Designing an antibody Fv against an archaeal DUF59 protein

The target is a DUF59 domain-containing protein from Candidatus Bathyarchaeota archaeon, and the sequence shown may be one domain of it. The site spans two helices, a proline-containing loop and an exposed strand edge, mixing hydrophobic patches with acidic side chains.

Target sequence: MRVSRRELLITGLNSEQIDVLIDGLRNFLKEEAPPDGYVINVHKEAIACCGVFPVGVAIEIEGIDEHVIEHLDQKLCAKVIEICEQKGIEHHKCEPIRIT

Starting Fv: VH: EVQLVESGAEVKKPGASVKVSCKASGYNFTAGDIHWVRQAPGQRLEWMGWIWPLIDYAKYSQKFQDRVTITRDTSASTAYMELSSLRSEDTAIYYCARVSPLALSDDSIEFRVYNMYWGQGTLVTVSS VL: QSALTQPASVSGSPGQSITISCTGTSSDVDDYYFVSWFQQHPGKAPKLMLYDVDNPPSGVSSRFSGSKSGNTASLTISGLQAEDEADYYCSSIAPNPPRVFGGGTKLTVL

All complexes here are computer models, so every outcome is a prediction rather than a measurement. Binder residues carry H: for the heavy chain or L: for the light chain, and residues without a prefix belong to the target. Numbering runs sequentially along each chain and follows no antibody scheme. Each variant is built on and compared with the best design so far, and its mutations are kept only if predicted affinity rises.

1. Q: What do H:Y57H, H:I109W and L:F34W do to the starting design? A: Predicted affinity is much lower. Originally, H:Tyr57 hydrogen-bonds to Asp65, H:Ile109 lies against Arg26 and pairs its backbone with Val42, and L:Phe34 covers Gly37 through Val39. The variant has no reliable modeled placement, so its contacts are unknown. Bulky tryptophans may crowd the strand, but no single mutation can be blamed.

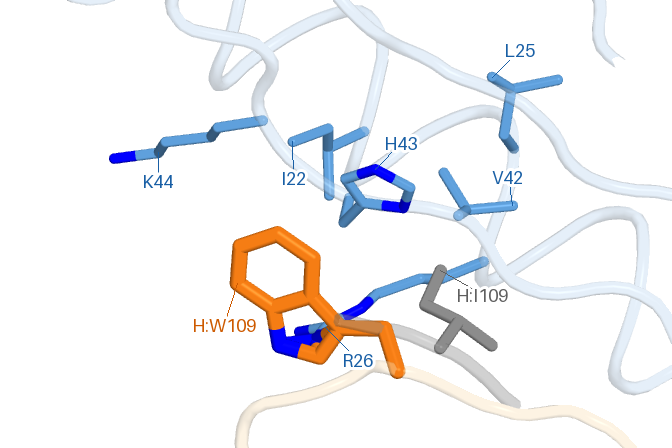
H:I109W is shown near Arg26, Val42 and His43, with the old side chain gray, the new one orange and target residues blue. Throughout, dashed lines are the polar contacts of just the one model drawn; some don't hold up in repeat predictions, and the text doesn't count them.

2. Q: How does a variant with H:L54F, H:S108R and H:I109L fare? A: Predicted affinity is higher, and this becomes the best design so far. In CDR-H2, H:Phe54 rests against Lys75 as leucine did, offering a broader nonpolar face. In CDR-H3, H:Arg108 only grazes Val42, whereas serine lay against His43. H:Leu109 keeps the backbone hydrogen bond to Val42 but loses isoleucine's packing. These contacts do not clearly explain the gain.

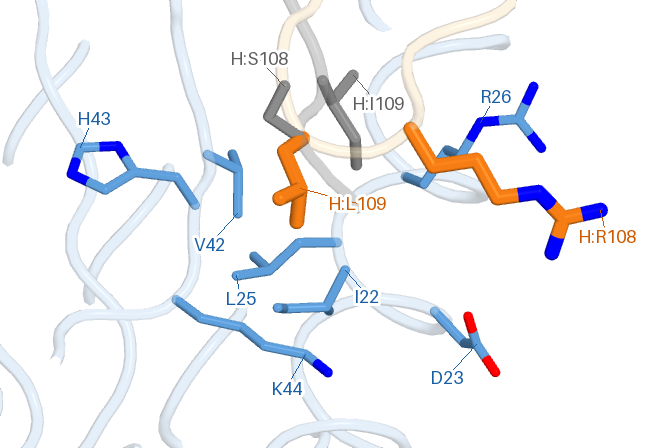
H:I109L and H:S108R appear with Arg26, Val42 and His43.

3. Q: What follows from H:A31S, H:W52Y and H:P101T? A: The variant has higher predicted affinity, and all three mutations carry forward. H:Ser31 sits against Glu32, as alanine did. H:Tyr52 retains Pro35, Val68 and Leu72 while trading His71 for Pro34. H:Thr101 leaves Ala33, hydrogen-bonds to the Pro34 backbone and fits against Pro35 and Asp36. Unlike proline, threonine can donate a hydrogen bond.

The binder also shifts. H:Asn28, H:Thr30 and H:Gly32 gain hydrogen bonds to Glu31, Glu32 and Ala33 respectively, while H:Asp33 and H:His35 lose theirs to Asp36. A closer fit along Glu31 through Pro34 may account for the improvement.

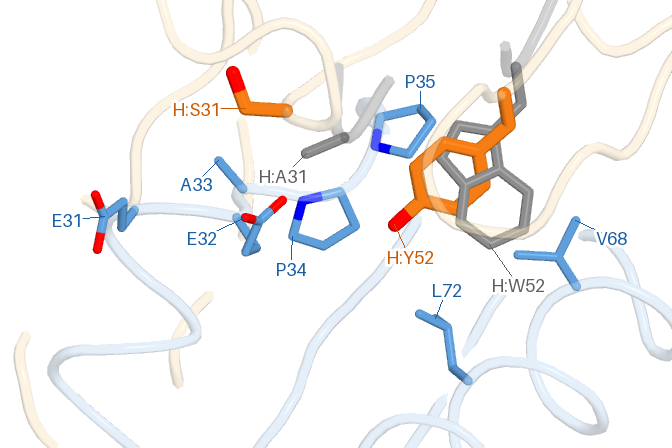
H:W52Y and H:A31S are shown with Glu32, Pro34, Pro35, Val68 and Leu72.

4. Q: What happens with H:N28S, H:F54I and H:Y57L? A: Predicted affinity falls far below that of variant 3, which stays the best design so far. The shorter H:Ser28 loses asparagine's hydrogen bonds to Glu31 and Glu32. In variant 3, H:Phe54 nestles among Phe28, Glu32, Leu72 and Lys75, but isoleucine meets only His71. H:Leu57 cannot hydrogen-bond to Asp65 and merely skims His67 and Val68. The aromatic rings probably reach surfaces that these smaller side chains cannot.

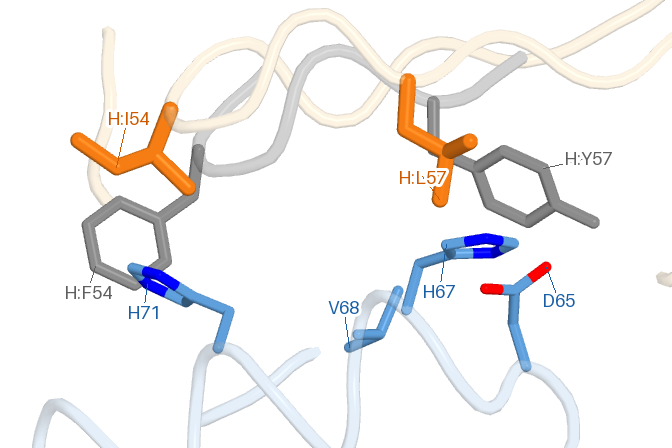
H:F54I and H:Y57L appear with Asp65, His67, Val68 and His71, with the old binder overlaid on the new pose.

5. Q: How do H:T30E, H:Y57E and L:F34W compare? A: They give much lower predicted affinity. H:Glu30 replaces a hydrogen bond to Glu32 with a negative charge close to it. H:Glu57 bonds to His71 but gives up tyrosine's contacts with Asp65, His67 and Val68. L:Trp34 settles against Gly37, which phenylalanine only brushed. Repulsion and lost aromatic packing plausibly outweigh the new contacts.

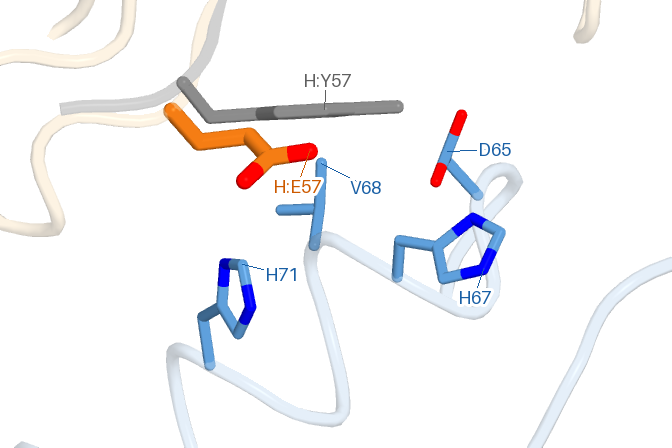
H:Y57E is shown with Asp65, His67, Val68 and His71.

6. Q: What is the effect of H:G32F, H:F54E and H:R108Y? A: Affinity is predicted to be far lower. H:Phe32 loses glycine's backbone hydrogen bond to Ala33. H:Glu54 forms a salt bridge with Lys75 and a hydrogen bond to His71, but abandons Phe28 and Leu72 and sits near the like-charged Glu32. H:Tyr108 keeps Asn41 while losing the Val39 packing and Glu62 salt bridge that arginine makes in variant 3. The new polar contacts apparently cannot repay these losses.

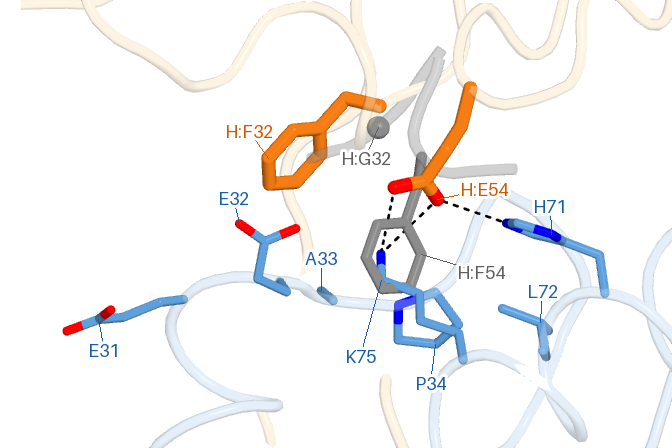
H:F54E and H:G32F appear with Glu32, Ala33, His71 and Lys75.

7. Q: Where do H:D33F, H:D107I and L:D31E lead? A: Predicted affinity drops sharply. H:Phe33 removes a negative charge beside Asp36 and adds packing against Tyr38 and Val68. H:Ile107 exchanges faint strand contacts for a backbone hydrogen bond to Arg26, and L:Glu31 loses a slight touch on Met1. Although the heavy-chain changes look helpful locally, H:Asn28, H:Thr30 and H:Gly32 all lose hydrogen bonds. The added ring may displace CDR-H1.

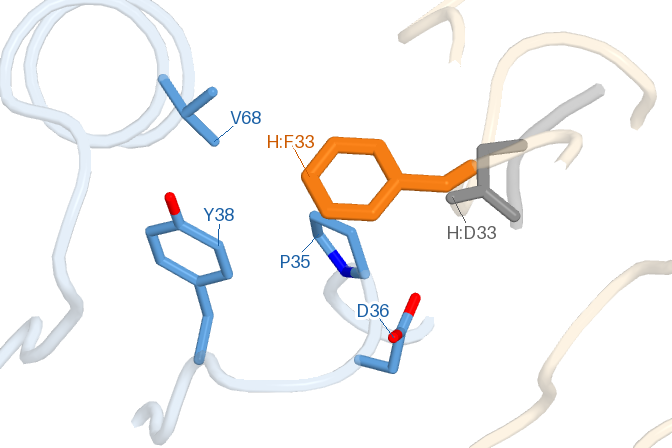
H:D33F is shown with Pro35, Asp36, Tyr38 and Val68.

8. Q: What about H:T30Y, H:F54K and H:Y57W? A: Predicted affinity is much lower. The replaced residues supplied hydrogen bonds to Glu32 and Asp65 and packing against Phe28 and Leu72. No dependable complex emerges to show what survives. Extra bulk, or a positive charge near Lys75, could be responsible.

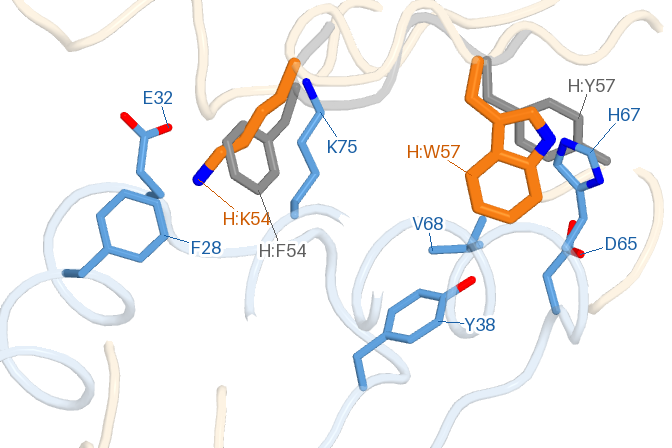
H:F54K and H:Y57W are overlaid on the earlier design's pose, near Phe28, Glu32, Asp65 and Lys75.

9. Q: How does the design respond to H:G32S, H:R108Y and L:F34L? A: Its predicted affinity is far lower. Beforehand, H:Gly32 bonds to the Ala33 backbone, H:Arg108 pairs with Glu62, and L:Phe34 brushes Asp36 and Gly37. The new arrangement is too uncertain to interpret, although tyrosine lacks the charge needed for arginine's salt bridge.

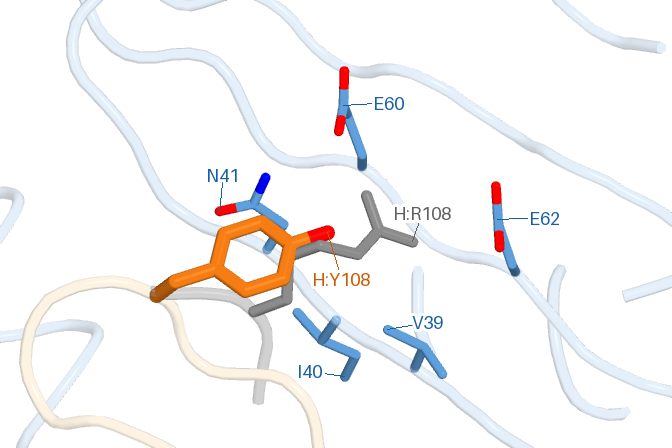
H:R108Y appears with Val39, Asn41, Glu60 and Glu62.

10. Q: What comes of H:T30N, H:W50M and H:I55V? A: The result is much lower predicted affinity. H:Asn30 grazes Glu32 without threonine's hydrogen bond, and H:Met50 loses tryptophan's light contact with Pro35 and Val68. H:Val55 keeps His71 but no longer reaches Val68 or Lys75. Nearby, H:Tyr52 loses Pro34 and Leu72, and H:Phe54 loses Phe28, suggesting that CDR-H2 packs as an interdependent unit.

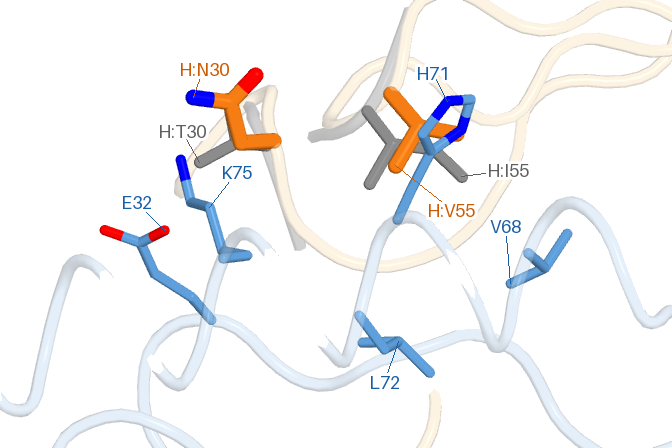
H:I55V and H:T30N are shown with Glu32, Val68, His71 and Lys75.

11. Q: What do H:D107S, H:R108S and L:D31E change? A: Predicted affinity is lower. H:Ser107 makes only glancing contacts, like the aspartate before it, and L:Glu31 loses a marginal contact with Met1. H:Ser108 just brushes Ile40 and Asn41, whereas arginine lay along Val39 and Asn41 and paired with Glu62. Losing that reach and charge is the likeliest cause.

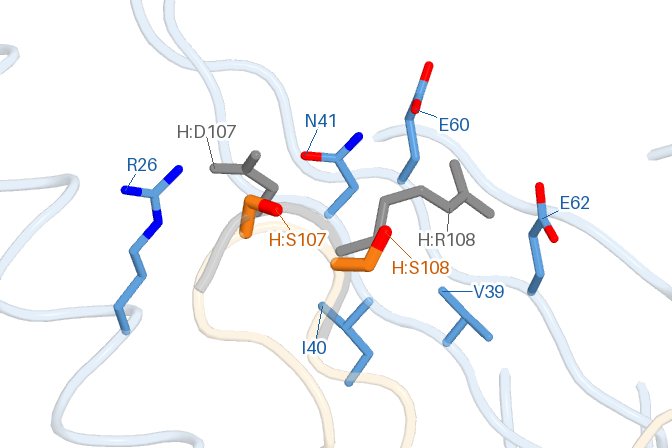
H:R108S and H:D107S appear with Arg26, Val39, Asn41 and Glu62.

12. Q: How do H:D33S, H:T101A and L:D31Y perform? A: Affinity is predicted to be much lower. H:Ser33 stays against Pro35 and removes the like charge beside Asp36. H:Ala101, lacking a hydroxyl, loses the Pro34 hydrogen bond along with packing against Pro35 and Asp36. L:Tyr31 finds no lasting partner where aspartate grazed Met1, and H:Asp106 loses its salt bridge to Lys30. Any relief from repulsion seems too small to compensate.

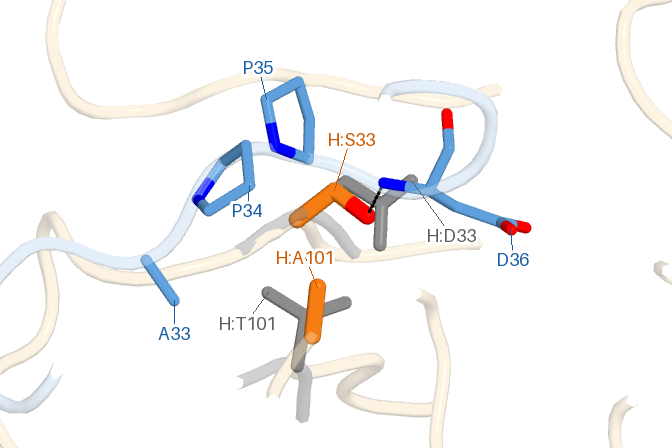
H:T101A and H:D33S are shown with Ala33 through Asp36, with the old binder overlaid on the new pose.

13. Q: What results from H:T30D, H:S31A and H:V113D? A: There is a large fall in predicted affinity. H:Asp30 loses the hydrogen bond to Glu32, H:Ala31 still rests on Glu32, and H:Asp113 loses valine's slight contact with Asp36. The binder shifts, regaining hydrogen bonds to Asp36 but losing those to the Glu31 and Ala33 backbones. The acidic loop may repel the added aspartates.

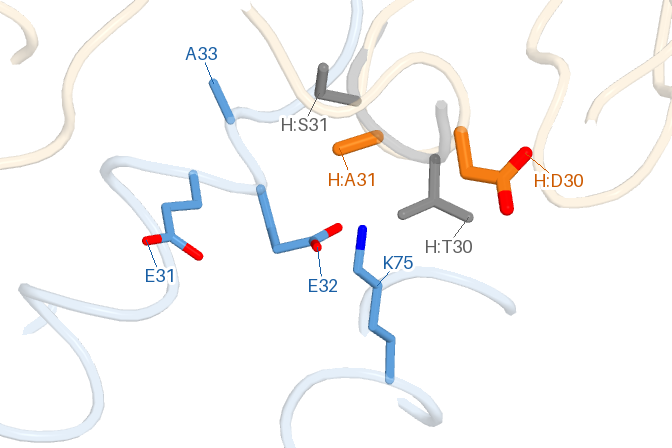
H:S31A and H:T30D appear with Glu31, Glu32, Ala33 and Lys75.

14. Q: What happens when H:F54L, H:D106Y and H:R108L are combined? A: Predicted affinity is far lower. H:Leu54 lies against His71 and Lys75, without phenylalanine's reach to Phe28 and Leu72. The uncharged H:Tyr106 and H:Leu108 give up salt bridges to Lys30 and Glu62 and offer almost no packing in return. The binder shifts, and H:Tyr52 loses Pro34 and Leu72. Losses in both CDRs probably contribute.

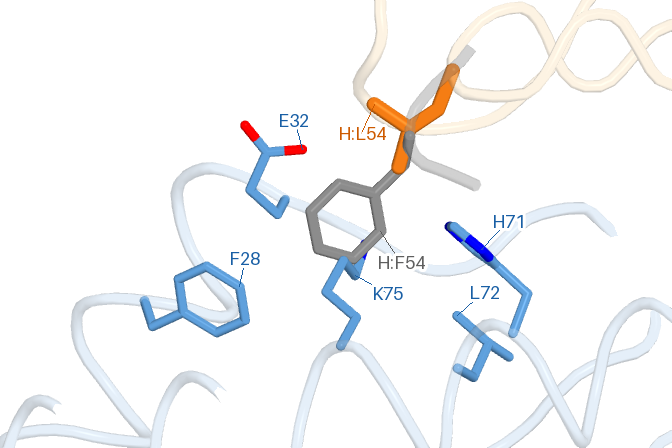
H:F54L is shown with Phe28, Glu32, His71, Leu72 and Lys75.

15. Q: How does the set H:T30F, L:I93L and L:P95L fare? A: It has lower predicted affinity. H:Phe30 leans on Glu32 but cannot hydrogen-bond to it as threonine did. L:Leu93 keeps Asp36 and adds Ile64, and L:Leu95 meets Ile64 more fully than proline did. The extra packing may not cover the lost bond, though the light-chain mutations are not tested separately.

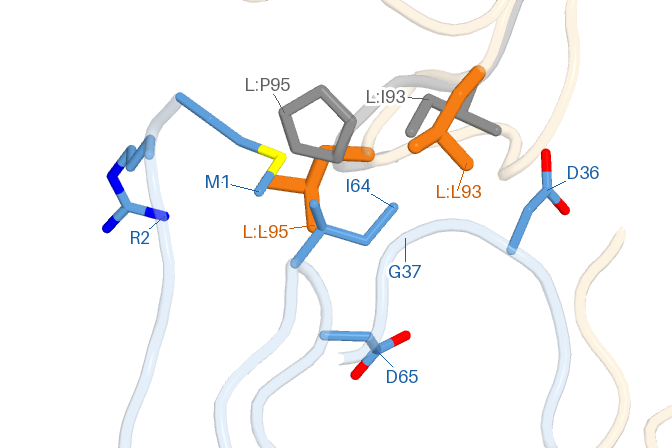
L:I93L and L:P95L appear with Met1, Asp36, Gly37 and Ile64.

16. Q: What do H:S31D, H:F54R and L:I93N produce? A: Predicted affinity is much lower. Previously, H:Ser31 touched Glu32, H:Phe54 spanned both helices, and L:Ile93 lay against Asp36. The variant cannot be placed with confidence. Aspartate near Glu32 and arginine near Lys75 could cause repulsion, but no contacts confirm this.

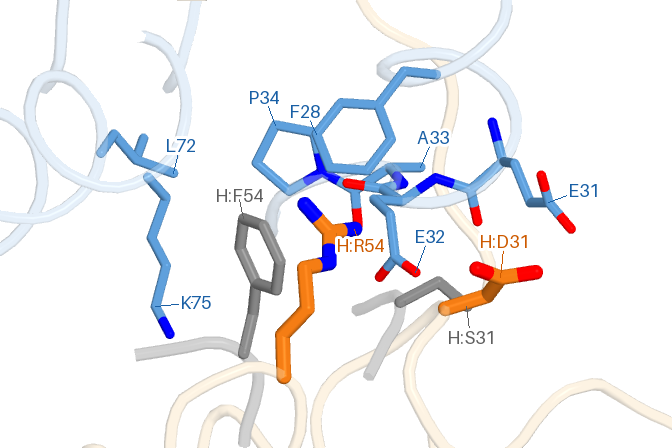
H:F54R and H:S31D are overlaid on the earlier design's pose, near Phe28, Glu32, Leu72 and Lys75.

The best design overall is variant 3, carrying H:A31S, H:W52Y, H:L54F, H:P101T, H:S108R and H:I109L. Its predicted affinity is much higher than the starting design's, and its interface is modeled with moderate confidence.

Final Fv: VH: EVQLVESGAEVKKPGASVKVSCKASGYNFTSGDIHWVRQAPGQRLEWMGWIYPFIDYAKYSQKFQDRVTITRDTSASTAYMELSSLRSEDTAIYYCARVSTLALSDDRLEFRVYNMYWGQGTLVTVSS VL: QSALTQPASVSGSPGQSITISCTGTSSDVDDYYFVSWFQQHPGKAPKLMLYDVDNPPSGVSSRFSGSKSGNTASLTISGLQAEDEADYYCSSIAPNPPRVFGGGTKLTVL

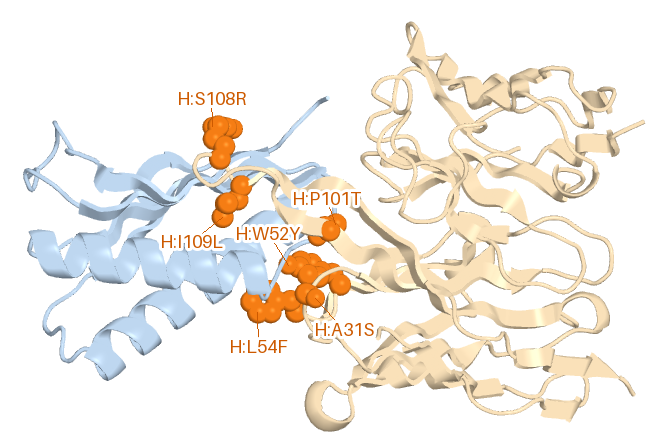
The final complex shows the target in pale blue and the binder in pale orange, with side chains that differ from the start as orange spheres.

Because the mutations come in groups, what this target wants at each position is an inference. The predictions favor aromatic and hydrophobic packing from CDR-H2: H:Tyr52 against Pro34, Pro35 and Leu72, H:Phe54 against Phe28 and Leu72, and H:Ile55 and H:Tyr57 along the helix bearing Val68. Along Glu31 through Pro34, they favor small residues that hydrogen-bond through side chain or backbone, namely H:Asn28, H:Thr30, H:Gly32 and H:Thr101.

At the strand edge, H:Leu109 and H:Phe111 pair their backbones with Ile40 and Tyr38 while their nonpolar side chains cover Leu29. Complementary charges surround these contacts: H:Arg108 with Glu62, H:Asp106 with Lys30, H:Lys59 with Asp65, and L:Arg99 with Asp36. The predictions disfavor new acidic residues near Glu32, charged or smaller replacements for H:Phe54, substitutes for H:Tyr57 or H:Arg108, and extra packing that costs CDR-H1 its hydrogen bonds.